Substitutions in a nanobody against a Paenibacillus DUF1292 protein

The target is a DUF1292 domain-containing protein from Paenibacillus: MKIDIGAAGLRHDPEEGYVGNVRFRVEGHPQEYEITLFSKKGKEWEYGLHFAAESGSEERIDEVEAFLEEDDVAFDALIQAALDAENKG

The starting nanobody, numbered sequentially along its chain, is: EVQLVESGGGLVQPGGSLTLSCAASGFTFPLIFMAWYRQAPGKKRELVAGIDLLGWPNYMDSVKGRFTISRDNAKNSVYLQMNSLRAEDTAVYYCAAQYLGSPGYLYWGQGTLVTVSS

Predicted starting complex, target first:
Amino acid sequence: MKIDIGAAGLRHDPEEGYVGNVRFRVEGHPQEYEITLFSKKGKEWEYGLHFAAESGSEERIDEVEAFLEEDDVAFDALIQAALDAENKG
Amino acid sequence: EVQLVESGGGLVQPGGSLTLSCAASGFTFPLIFMAWYRQAPGKKRELVAGIDLLGWPNYMDSVKGRFTISRDNAKNSVYLQMNSLRAEDTAVYYCAAQYLGSPGYLYWGQGTLVTVSS
């Protein structure tokens, strides 16, 4: 599964932690996805996944979730995209 | 138990305004993302507006400048102020939320109908 990373952002609040937002596409999927990334201290990351615009099938988004949970390189790339967006600001 | 309860839908004339509200209860973790999606008859559900834990909003292009999303973290609530309503905004509006510990899940409300008609 290949992902194509688009718009990214990251914000940090001293009390709440880090929140990232990254839009991406998956090769062969018609929908755009958005991941919301959260980390209290910037080391352990949790996420939520949703359709960024038009909803697709739950099978499609479930496939993406499974891929991100199994592929550390892909998940780390999304985290790094958010981190890079903060550094460029 | 986890619940999202929408309110504020109804019948309004073109050019009018409505405020939708959604209260979340039963969550034991922060809501990292809250959103409004809508579904018109015969169409797919689409994201209207979303807002993250830190209050950073995003909007679909056709509602920018007319709709404003906001959230109150103390009440686990999200709001959608809809101004300059048009017939094409007619849809069932669904509140959605996502919390830590359940990645990939959006929790959905039952929906509230907004009808924009002369």
């Amino acid at each position: 599964m290949k992902i194509d990373i688009g718009a990214a952002g990251l914000r940090h609040d001293p009390e709440e932690g880090y929140v990232g937002n990254v839009r991406f596409r998956v090769e062969g999927h018609p929908q755009e996805y958005e991941i919301t990334l959260f980390s209290k201290k910037g080391k352990e990351w949790e996420y939520g996944l949703h359709f960024a615009a038009e909803s697709g099938s739950e099978e499609r988004i479930d496939e993406v979730e499974a891929f991100l949970e199994e592929d550390d390189v892909a998940f780390d790339a999304l985290i790094q995209a958010a981190l890079d967006a903060e550094n460029k600001g | 138990e986890v619940q999202l309860v929408e309110s504020g839908g109804g019948l309004v004339q073109p050019g009018g305004s409505l405020t939708l509200s959604c209260a979340a209860s039963g969550f034991t973790f922060p809501l990292i993302f809250m959103a409004w999606y809508r579904q018109a008859p015969g169409k797919k559900r689409e994201l209207v507006a979303g807002i993250d834990l830190l209050g950073w909003p995003n909007y679909m292009d056709s509602v920018k400048g007319r709709f404003t999303i906001s959230r109150d973290n103390a009440k686990n609530s999200v709001y959608l102020q809809m101004n300059s309503l048009r017939a094409e905004d007619t849809a069932v509006y669904y509140c959605a939320a996502q919390y830590l510990g359940s990645p990939g899940y959006l929790y959905w409300g039952q929906g509230t109908l907004v009808t924009v008609s002369s």

All structures and changes in binding described here are computed predictions, not measurements.

Carrying Pro103Gly and Gly104Pro in CDR3, the first design is predicted to bind about as well as the starting sequence. Before the swap, Pro103 only grazes target Tyr47, Glu65 and Glu69, and Gly104 is similarly loose. Afterward, Pro104 rests against target Ile61 and Glu65, while Gly103 brushes Gly48 and Leu49. The added packing brings no evident benefit, so the start remains the parent sequence, the best so far and the one on which the next substitutions are made.

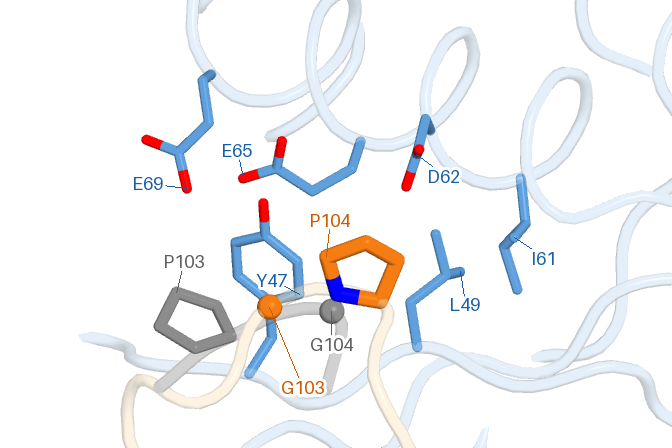
Pro103Gly and Gly104Pro, with old side chains in gray, new ones in orange, and target residues including Tyr47, Ile61 and Glu65 in blue. In every panel, a dashed line is a polar contact in that particular model; the description keeps to bonds found in a majority of the models.

After Phe33His in CDR1, Trp56Tyr in CDR2 and Gln98Lys in CDR3, predicted binding deteriorates sharply. In the parent sequence, Phe33 lies against target Thr36 and His50, Trp56 covers the target strand from Gly9 to Arg11, and Gln98 hydrogen-bonds to the backbone of target Leu49. The variant cannot be placed reliably on the target. Smaller rings and a new charge might each disturb this surface, but their effects cannot be separated.

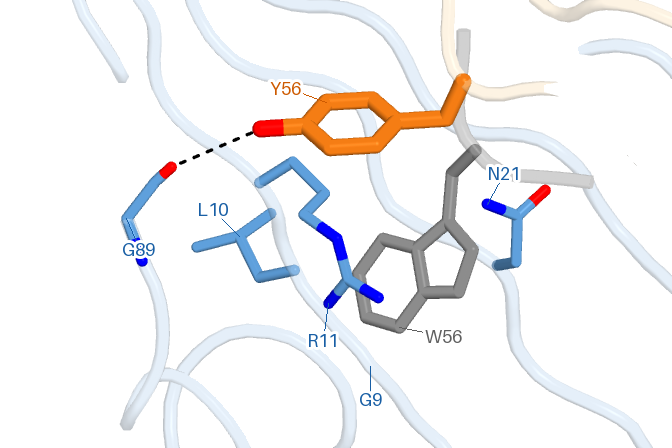
Trp56Tyr with target Gly9, Leu10, Arg11 and Asn21.

For the design with Asp52Leu in CDR2 and Gln98Leu, the predicted result is a large loss of binding relative to the parent sequence. Binder Asp52 originally touches target Val19, and Gln98 sits on target Gly48. A leucine side chain cannot supply the glutamine's hydrogen bond, which may contribute, although there is no dependable model of the new complex to show it.

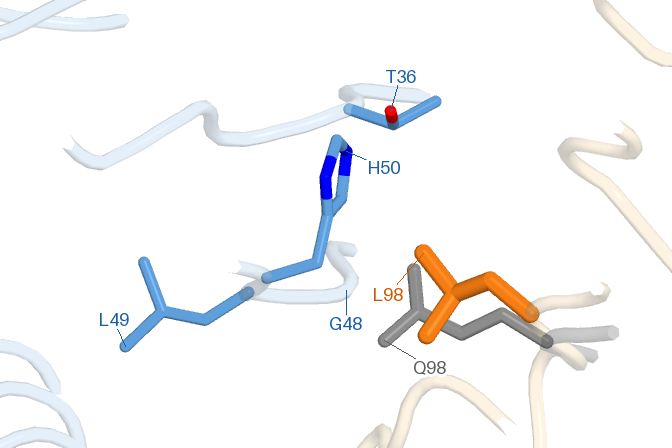
Gln98Leu with target Thr36, Gly48, Leu49 and His50.

In the presence of Ile32Met and Phe33Asn in CDR1 and Leu106Met in CDR3, modelled binding appears greatly diminished. The original side chains form a hydrophobic patch over target Thr36 and His50, and no trustworthy pose emerges for their replacements. Trading an aromatic ring for a small amide is a plausible cause, though the flexible methionines may share the responsibility.

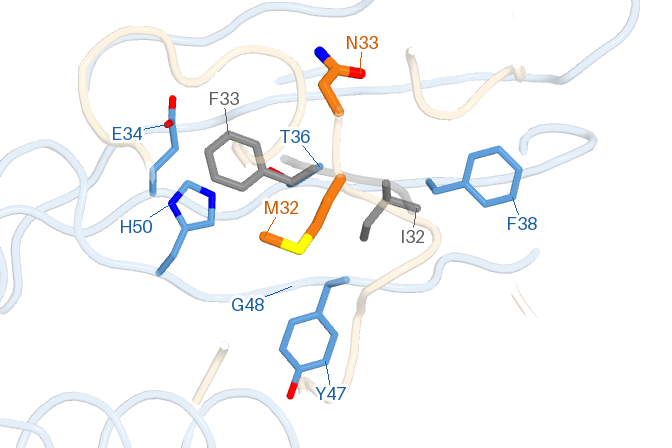
Ile32Met and Phe33Asn with target Thr36, Phe38 and His50.

With Leu100Pro and Gly104Thr in CDR3, the predicted association seems to improve. Leu100 contacts target Phe38 and Glu46, whereas proline keeps only Glu46. Thr104 replaces the glancing contacts of glycine with packing and a hydrogen bond to Glu65, on a target helix, and binder Gly101 gains a backbone hydrogen bond with target Tyr47. Proline and threonine both restrict the backbone, so together they may hold the loop against the target strand. This design becomes the parent sequence.

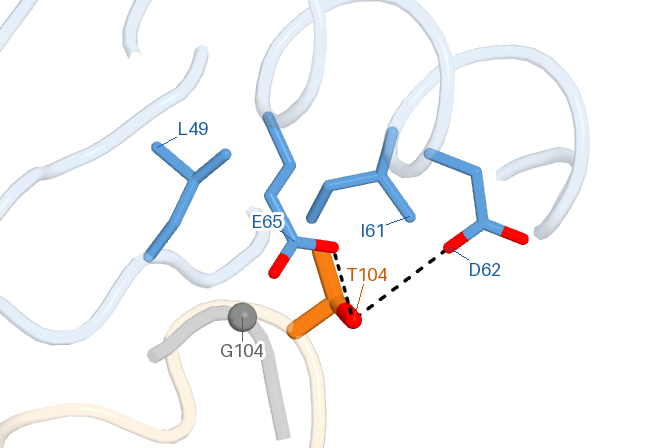
Gly104Thr with target Leu49, Ile61, Asp62 and Glu65.

The design with Phe33Tyr, Asp52Asn and Ser102Arg, spread across the three CDRs, is predicted to bind less strongly than the parent sequence. Locally it looks attractive: Tyr33 stays on target His50, Asn52 hydrogen-bonds to target Asn21 and Glu34, and Arg102 forms a salt bridge with target Glu69 where serine had no lasting contact. However, the binder shifts, and framework residues Tyr37 and Arg45 lose hydrogen bonds to the backbone of target Phe51 and Ser55. The new contacts may not repay the cost of this rearrangement.

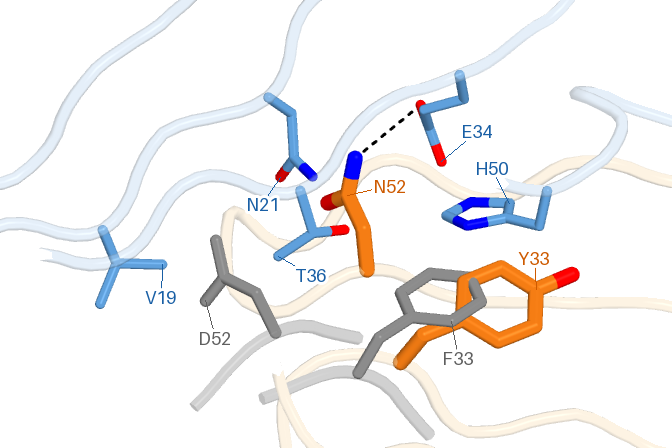
Asp52Asn and Phe33Tyr with target Val19, Asn21, Glu34 and His50.

Carrying Ile32Val and Phe33Gln in CDR1 and Asn58Gln in CDR2, the nanobody is expected to be a far weaker binder than the parent sequence. Beforehand, Ile32 leans on target Thr36 and Phe38, Phe33 meets His50, and Asn58 hydrogen-bonds to Arg23. The new arrangement is too uncertain to interpret. Still, histidine, asparagine and glutamine at position 33 all accompany large losses, suggesting a need for a larger, more hydrophobic ring.

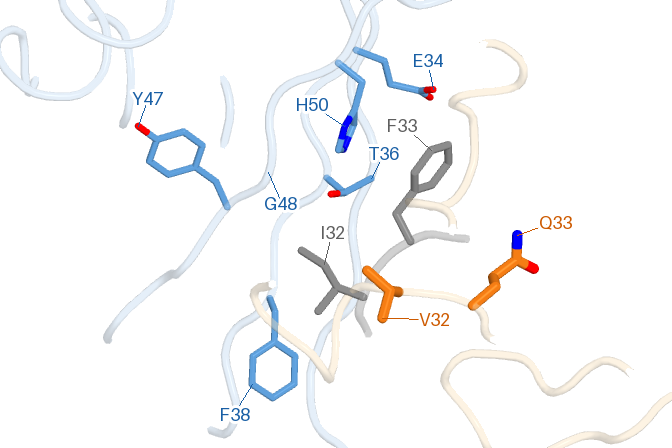
Ile32Val and Phe33Gln with target Thr36, Phe38 and His50.

After Phe33Tyr, Asp52Asn and the CDR3 substitution Pro103Arg, computed binding improves. Pro103 has no persistent contact, but Arg103 pairs its backbone with target Tyr47 and Leu49, lies against Glu65, and forms a salt bridge with Glu69. Tyr33 retains target His50, and Asn52 hydrogen-bonds to target Glu34, a neighbor likely to suit an amide better than an acid. The pose shifts, bringing framework Leu47 onto target Phe51 and Ser55 and drawing binder Ile32 off Thr36 and Phe38.

The same substitutions at 33 and 52 fared worse alongside Ser102Arg, so the difference lies in arginine replacing Pro103 instead of Ser102. Tyr33, Asn52 and Arg103 all enter the parent sequence.

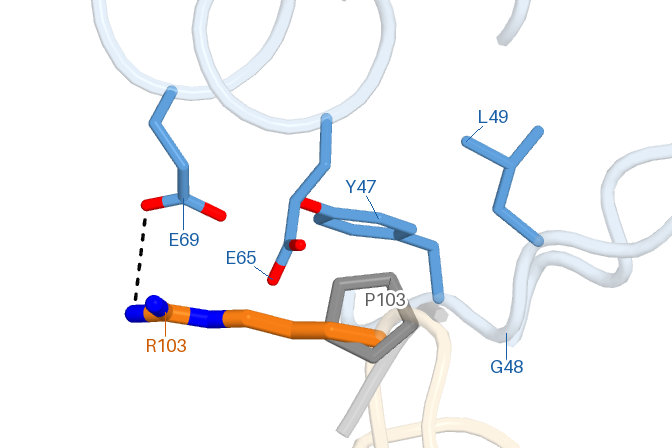
Pro103Arg with target Tyr47, Leu49, Glu65 and Glu69.

When binding is examined for Leu31Ile in CDR1 with Ser102Arg, the prediction is a large loss. Position 31 goes from grazing target Arg11 to having no stable contact. Ser102 now shares a backbone hydrogen bond with target Tyr47, but Arg102 merely skims that residue and the acidic helix, and binder Leu47 loses its packing on target Phe51, Ala53 and Ser55. Arginine at 102 again accompanies a loss, which suggests that opposite charge nearby is not enough.

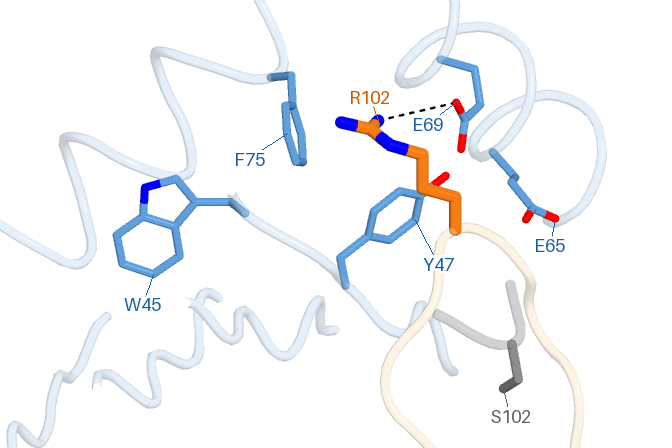
Ser102Arg with target Tyr47, Glu65 and Glu69, the old binder laid onto the new pose.

In the presence of Pro30Ser in CDR1, Leu53Thr in CDR2 and Gln98Val in CDR3, predicted binding appears enhanced. Where proline hardly reaches target Glu16, Ser30 hydrogen-bonds to it and, through its backbone, to Arg11. Thr53 keeps the leucine's contacts with target Arg11 and Val19, gives up Thr36, and adds a hydrogen bond to Asn21. Val98 forgoes the glutamine's hydrogen bonds and nestles against target Gly48 and His50, so those bonds are evidently dispensable here and may not explain the earlier loss with Gln98Leu.

Elsewhere, binder Leu31 settles on target Glu16 and Val19, and Tyr33 bonds to the backbone of target Phe51, while Ser102 loses its bond to Tyr47. No single substitution can be credited, and all three pass into the parent sequence.

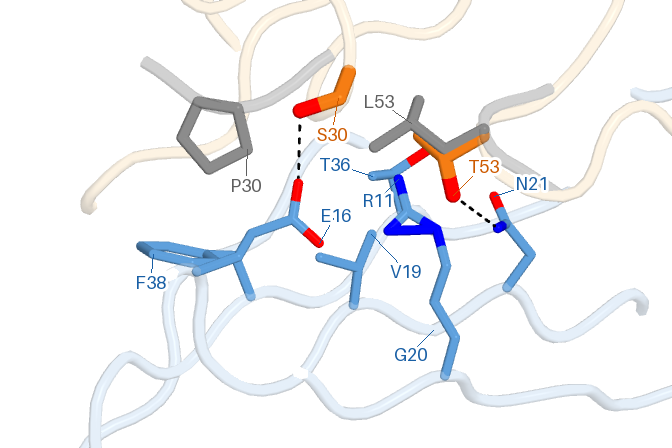
Leu53Thr and Pro30Ser with target Arg11, Glu16, Val19 and Asn21.

With Leu31Ile, Pro57Thr in CDR2 and Thr104Ser, the modelled association seems to deteriorate. Ile31 keeps target Val19 and Phe38 but no longer reaches Glu16. Thr57 preserves the backbone hydrogen bond to target Arg23, and Ser104 reproduces the threonine's bonds to target Leu49 and Glu65. The contacts explain little here, though altered branching at 31 or the missing methyl at 104 could loosen the fit.

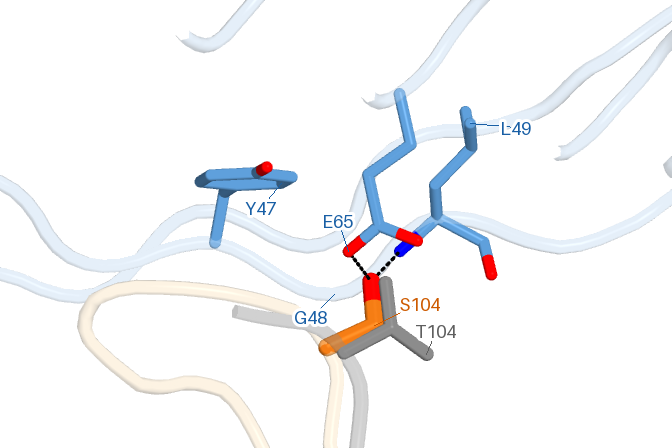
Thr104Ser with target Tyr47, Gly48, Leu49 and Glu65.

Assessed for binding, the design with Asn58Lys and Arg103Tyr is predicted to hold the target far less strongly than the parent sequence. In that sequence, Asn58 rests on target Ala52 and Ala53, and Arg103 now has only slight contact with Tyr47, Glu65 and Glu69. The variant has no reliable placement. Lysine may be unwelcome near target Arg23, and tyrosine removes a positive charge near the acidic helix, but both ideas are conjecture.

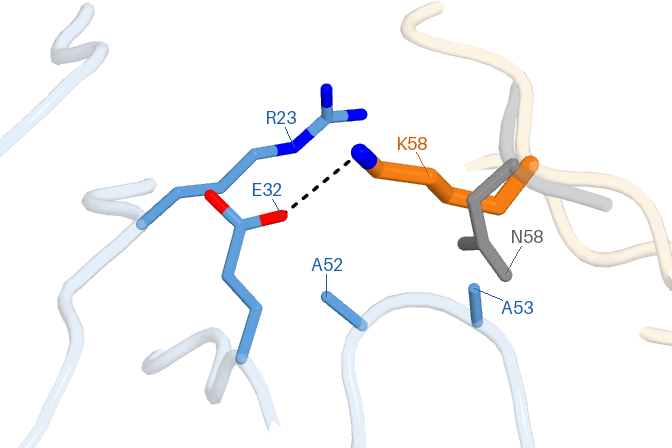
Asn58Lys with target Arg23, Glu32, Ala52 and Ala53.

Carrying Leu31Ile, Thr53Ile and Thr104Ser, the nanobody is predicted to be a much weaker binder. Ile31 again loses target Glu16, and Ser104 again keeps its contacts. Ile53 touches target Val19 and Asn21 and hydrogen-bonds through its backbone, but lacks the hydroxyl that threonine offers Asn21. Binder Leu54 also loses contact with that residue. Since the loss is milder when Pro57Thr takes the place of Thr53Ile, a small polar side chain at 53 probably matters.

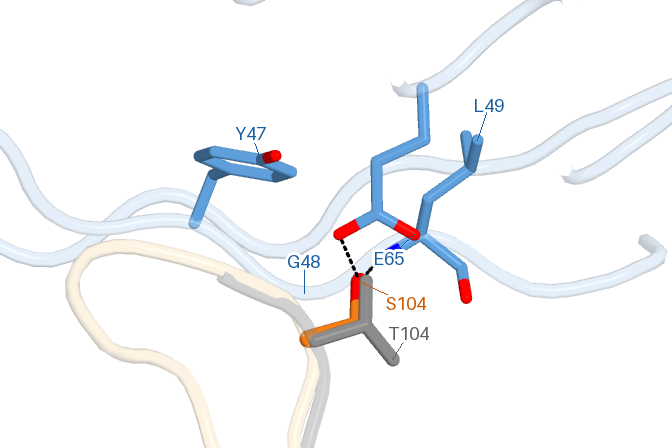
Thr104Ser beside target Tyr47, Gly48, Leu49 and Glu65.

After Val98Asp, Pro100Met and Ser102Tyr, all in CDR3, computed binding deteriorates greatly. Asp98 abandons the valine's packing on target Gly48 and His50. Met100 extends the proline's contacts to target Thr36 and Leu37, and Tyr102 hydrogen-bonds to target Glu46, yet binder Tyr33 and Leu47 lose their hold on Phe51. The cost of burying a carboxylate, or of freeing a loop stiffened by proline, may outweigh what the larger side chains add.

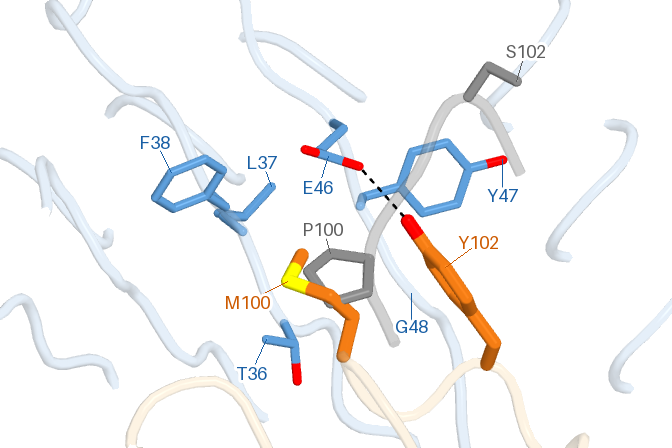
Pro100Met and Ser102Tyr with target Thr36, Phe38, Glu46 and Tyr47.

For Thr53Tyr in CDR2 with Tyr99Ser in CDR3, the expected result is a large loss of binding. Tyr53 lies against target Arg11 and Val19 but makes neither of the threonine's hydrogen bonds, to Arg11 and Asn21. Binder Ser30 also loses its bond to Arg11, and Leu31 leaves Glu16, as though the bulky ring displaces CDR1. Tyr99 only brushes target Tyr47 and serine makes no lasting contact, although this substitution could still affect the loop's shape.

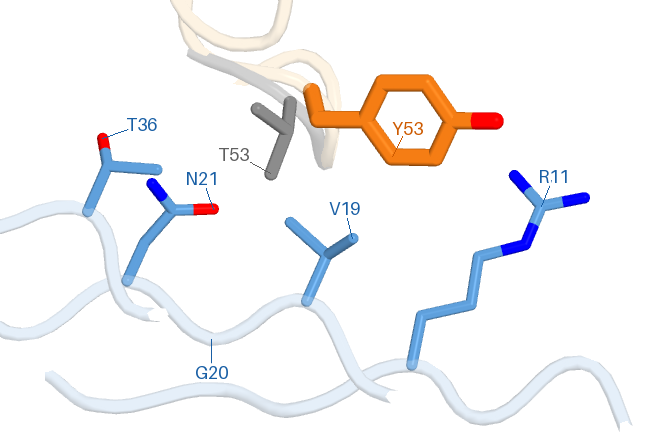
Thr53Tyr with target Arg11, Val19 and Asn21.

In the presence of Trp56Asn and Thr104Ser, predicted binding appears severely diminished. In the parent sequence, Trp56 spreads across target Ala7, Ala8, Gly9 and Arg23, where the small residues presumably leave room for a flat ring. Asn56 maintains none of these contacts. Ser104 still bonds to target Glu65 but exchanges Gly48 and Leu49 for Ile61, so both sites may contribute.

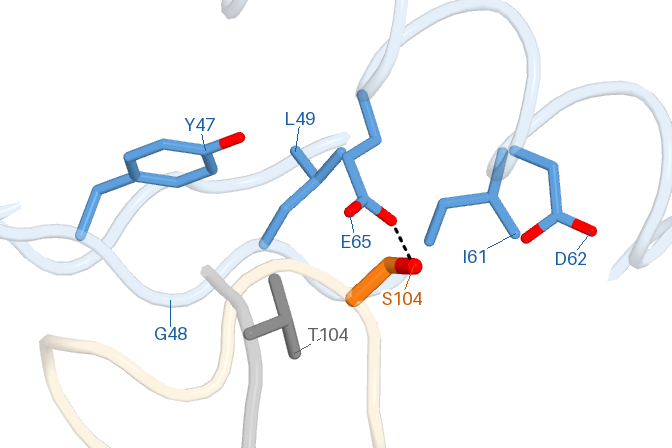
Thr104Ser with target Gly48, Leu49, Ile61 and Glu65.

With Trp56Glu and Thr104Ser, the computed association seems to deteriorate steeply. Glu56 gives up the tryptophan's packing and places a negative charge near target Glu34, against which binder Asn52 no longer packs. Ser104 stays on target Gly48 and Leu49 but bonds to Glu65 only through its backbone. Every replacement of Trp56 accompanies a large loss, which points to the broad indole ring, although it is never changed alone.

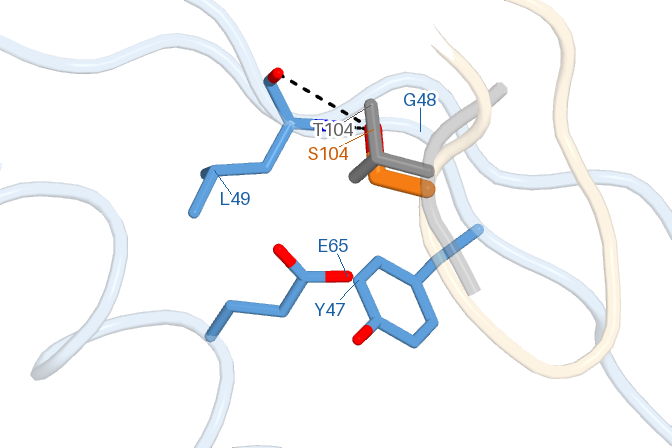
Thr104Ser shown with target Tyr47, Gly48, Leu49 and Glu65.

The best design overall carries Pro30Ser, Phe33Tyr, Asp52Asn, Leu53Thr, Gln98Val, Leu100Pro, Pro103Arg and Gly104Thr, and is predicted to bind far better than the start, with a confidently modelled interface. Its sequence is: EVQLVESGGGLVQPGGSLTLSCAASGFTFSLIYMAWYRQAPGKKRELVAGINTLGWPNYMDSVKGRFTISRDNAKNSVYLQMNSLRAEDTAVYYCAAVYPGSRTYLYWGQGTLVTVSS

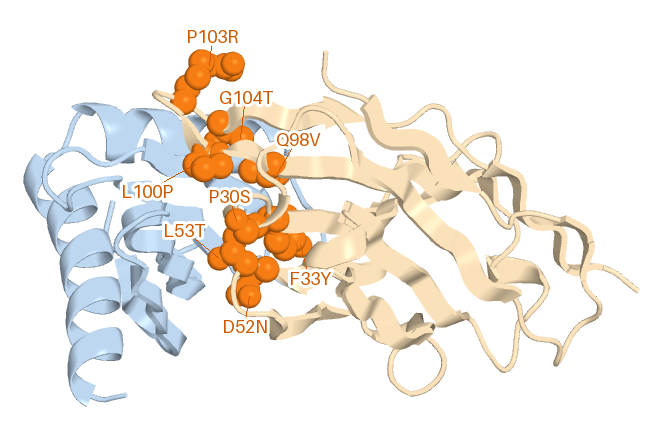
The final complex, with the target in pale blue, the binder in pale orange, and side chains that differ from the start as orange spheres.

The predictions favor a binder that covers the target's strands with aromatic and compact hydrophobic side chains: tryptophan at 56 over target Ala7 to Gly9, tyrosine or phenylalanine at 33 against His50, leucine at 31 on Val19 and Phe38, and valine at 98 on Gly48 and His50. Framework Leu47 extends this surface to target Phe51, Ala53 and Ser55. Small, neutral polar residues suit the positions among them, with binder Ser30, Asn52 and Thr53 bonding to target Glu16, Glu34 and Asn21, respectively. In CDR3, they favor proline at 100, a Gly101 backbone paired with target Tyr47, threonine at 104 bonded to target Leu49 and Glu65, and arginine at 103, although its salt bridge does not persist in the best design.

The predictions disfavor smaller polar residues at 33 and 56, bulk at 53, charge at 98 and arginine at 102, and designs containing Leu31Ile or Thr104Ser consistently fall behind. Because the substitutions always come in groups, each of these preferences is an inference from combinations.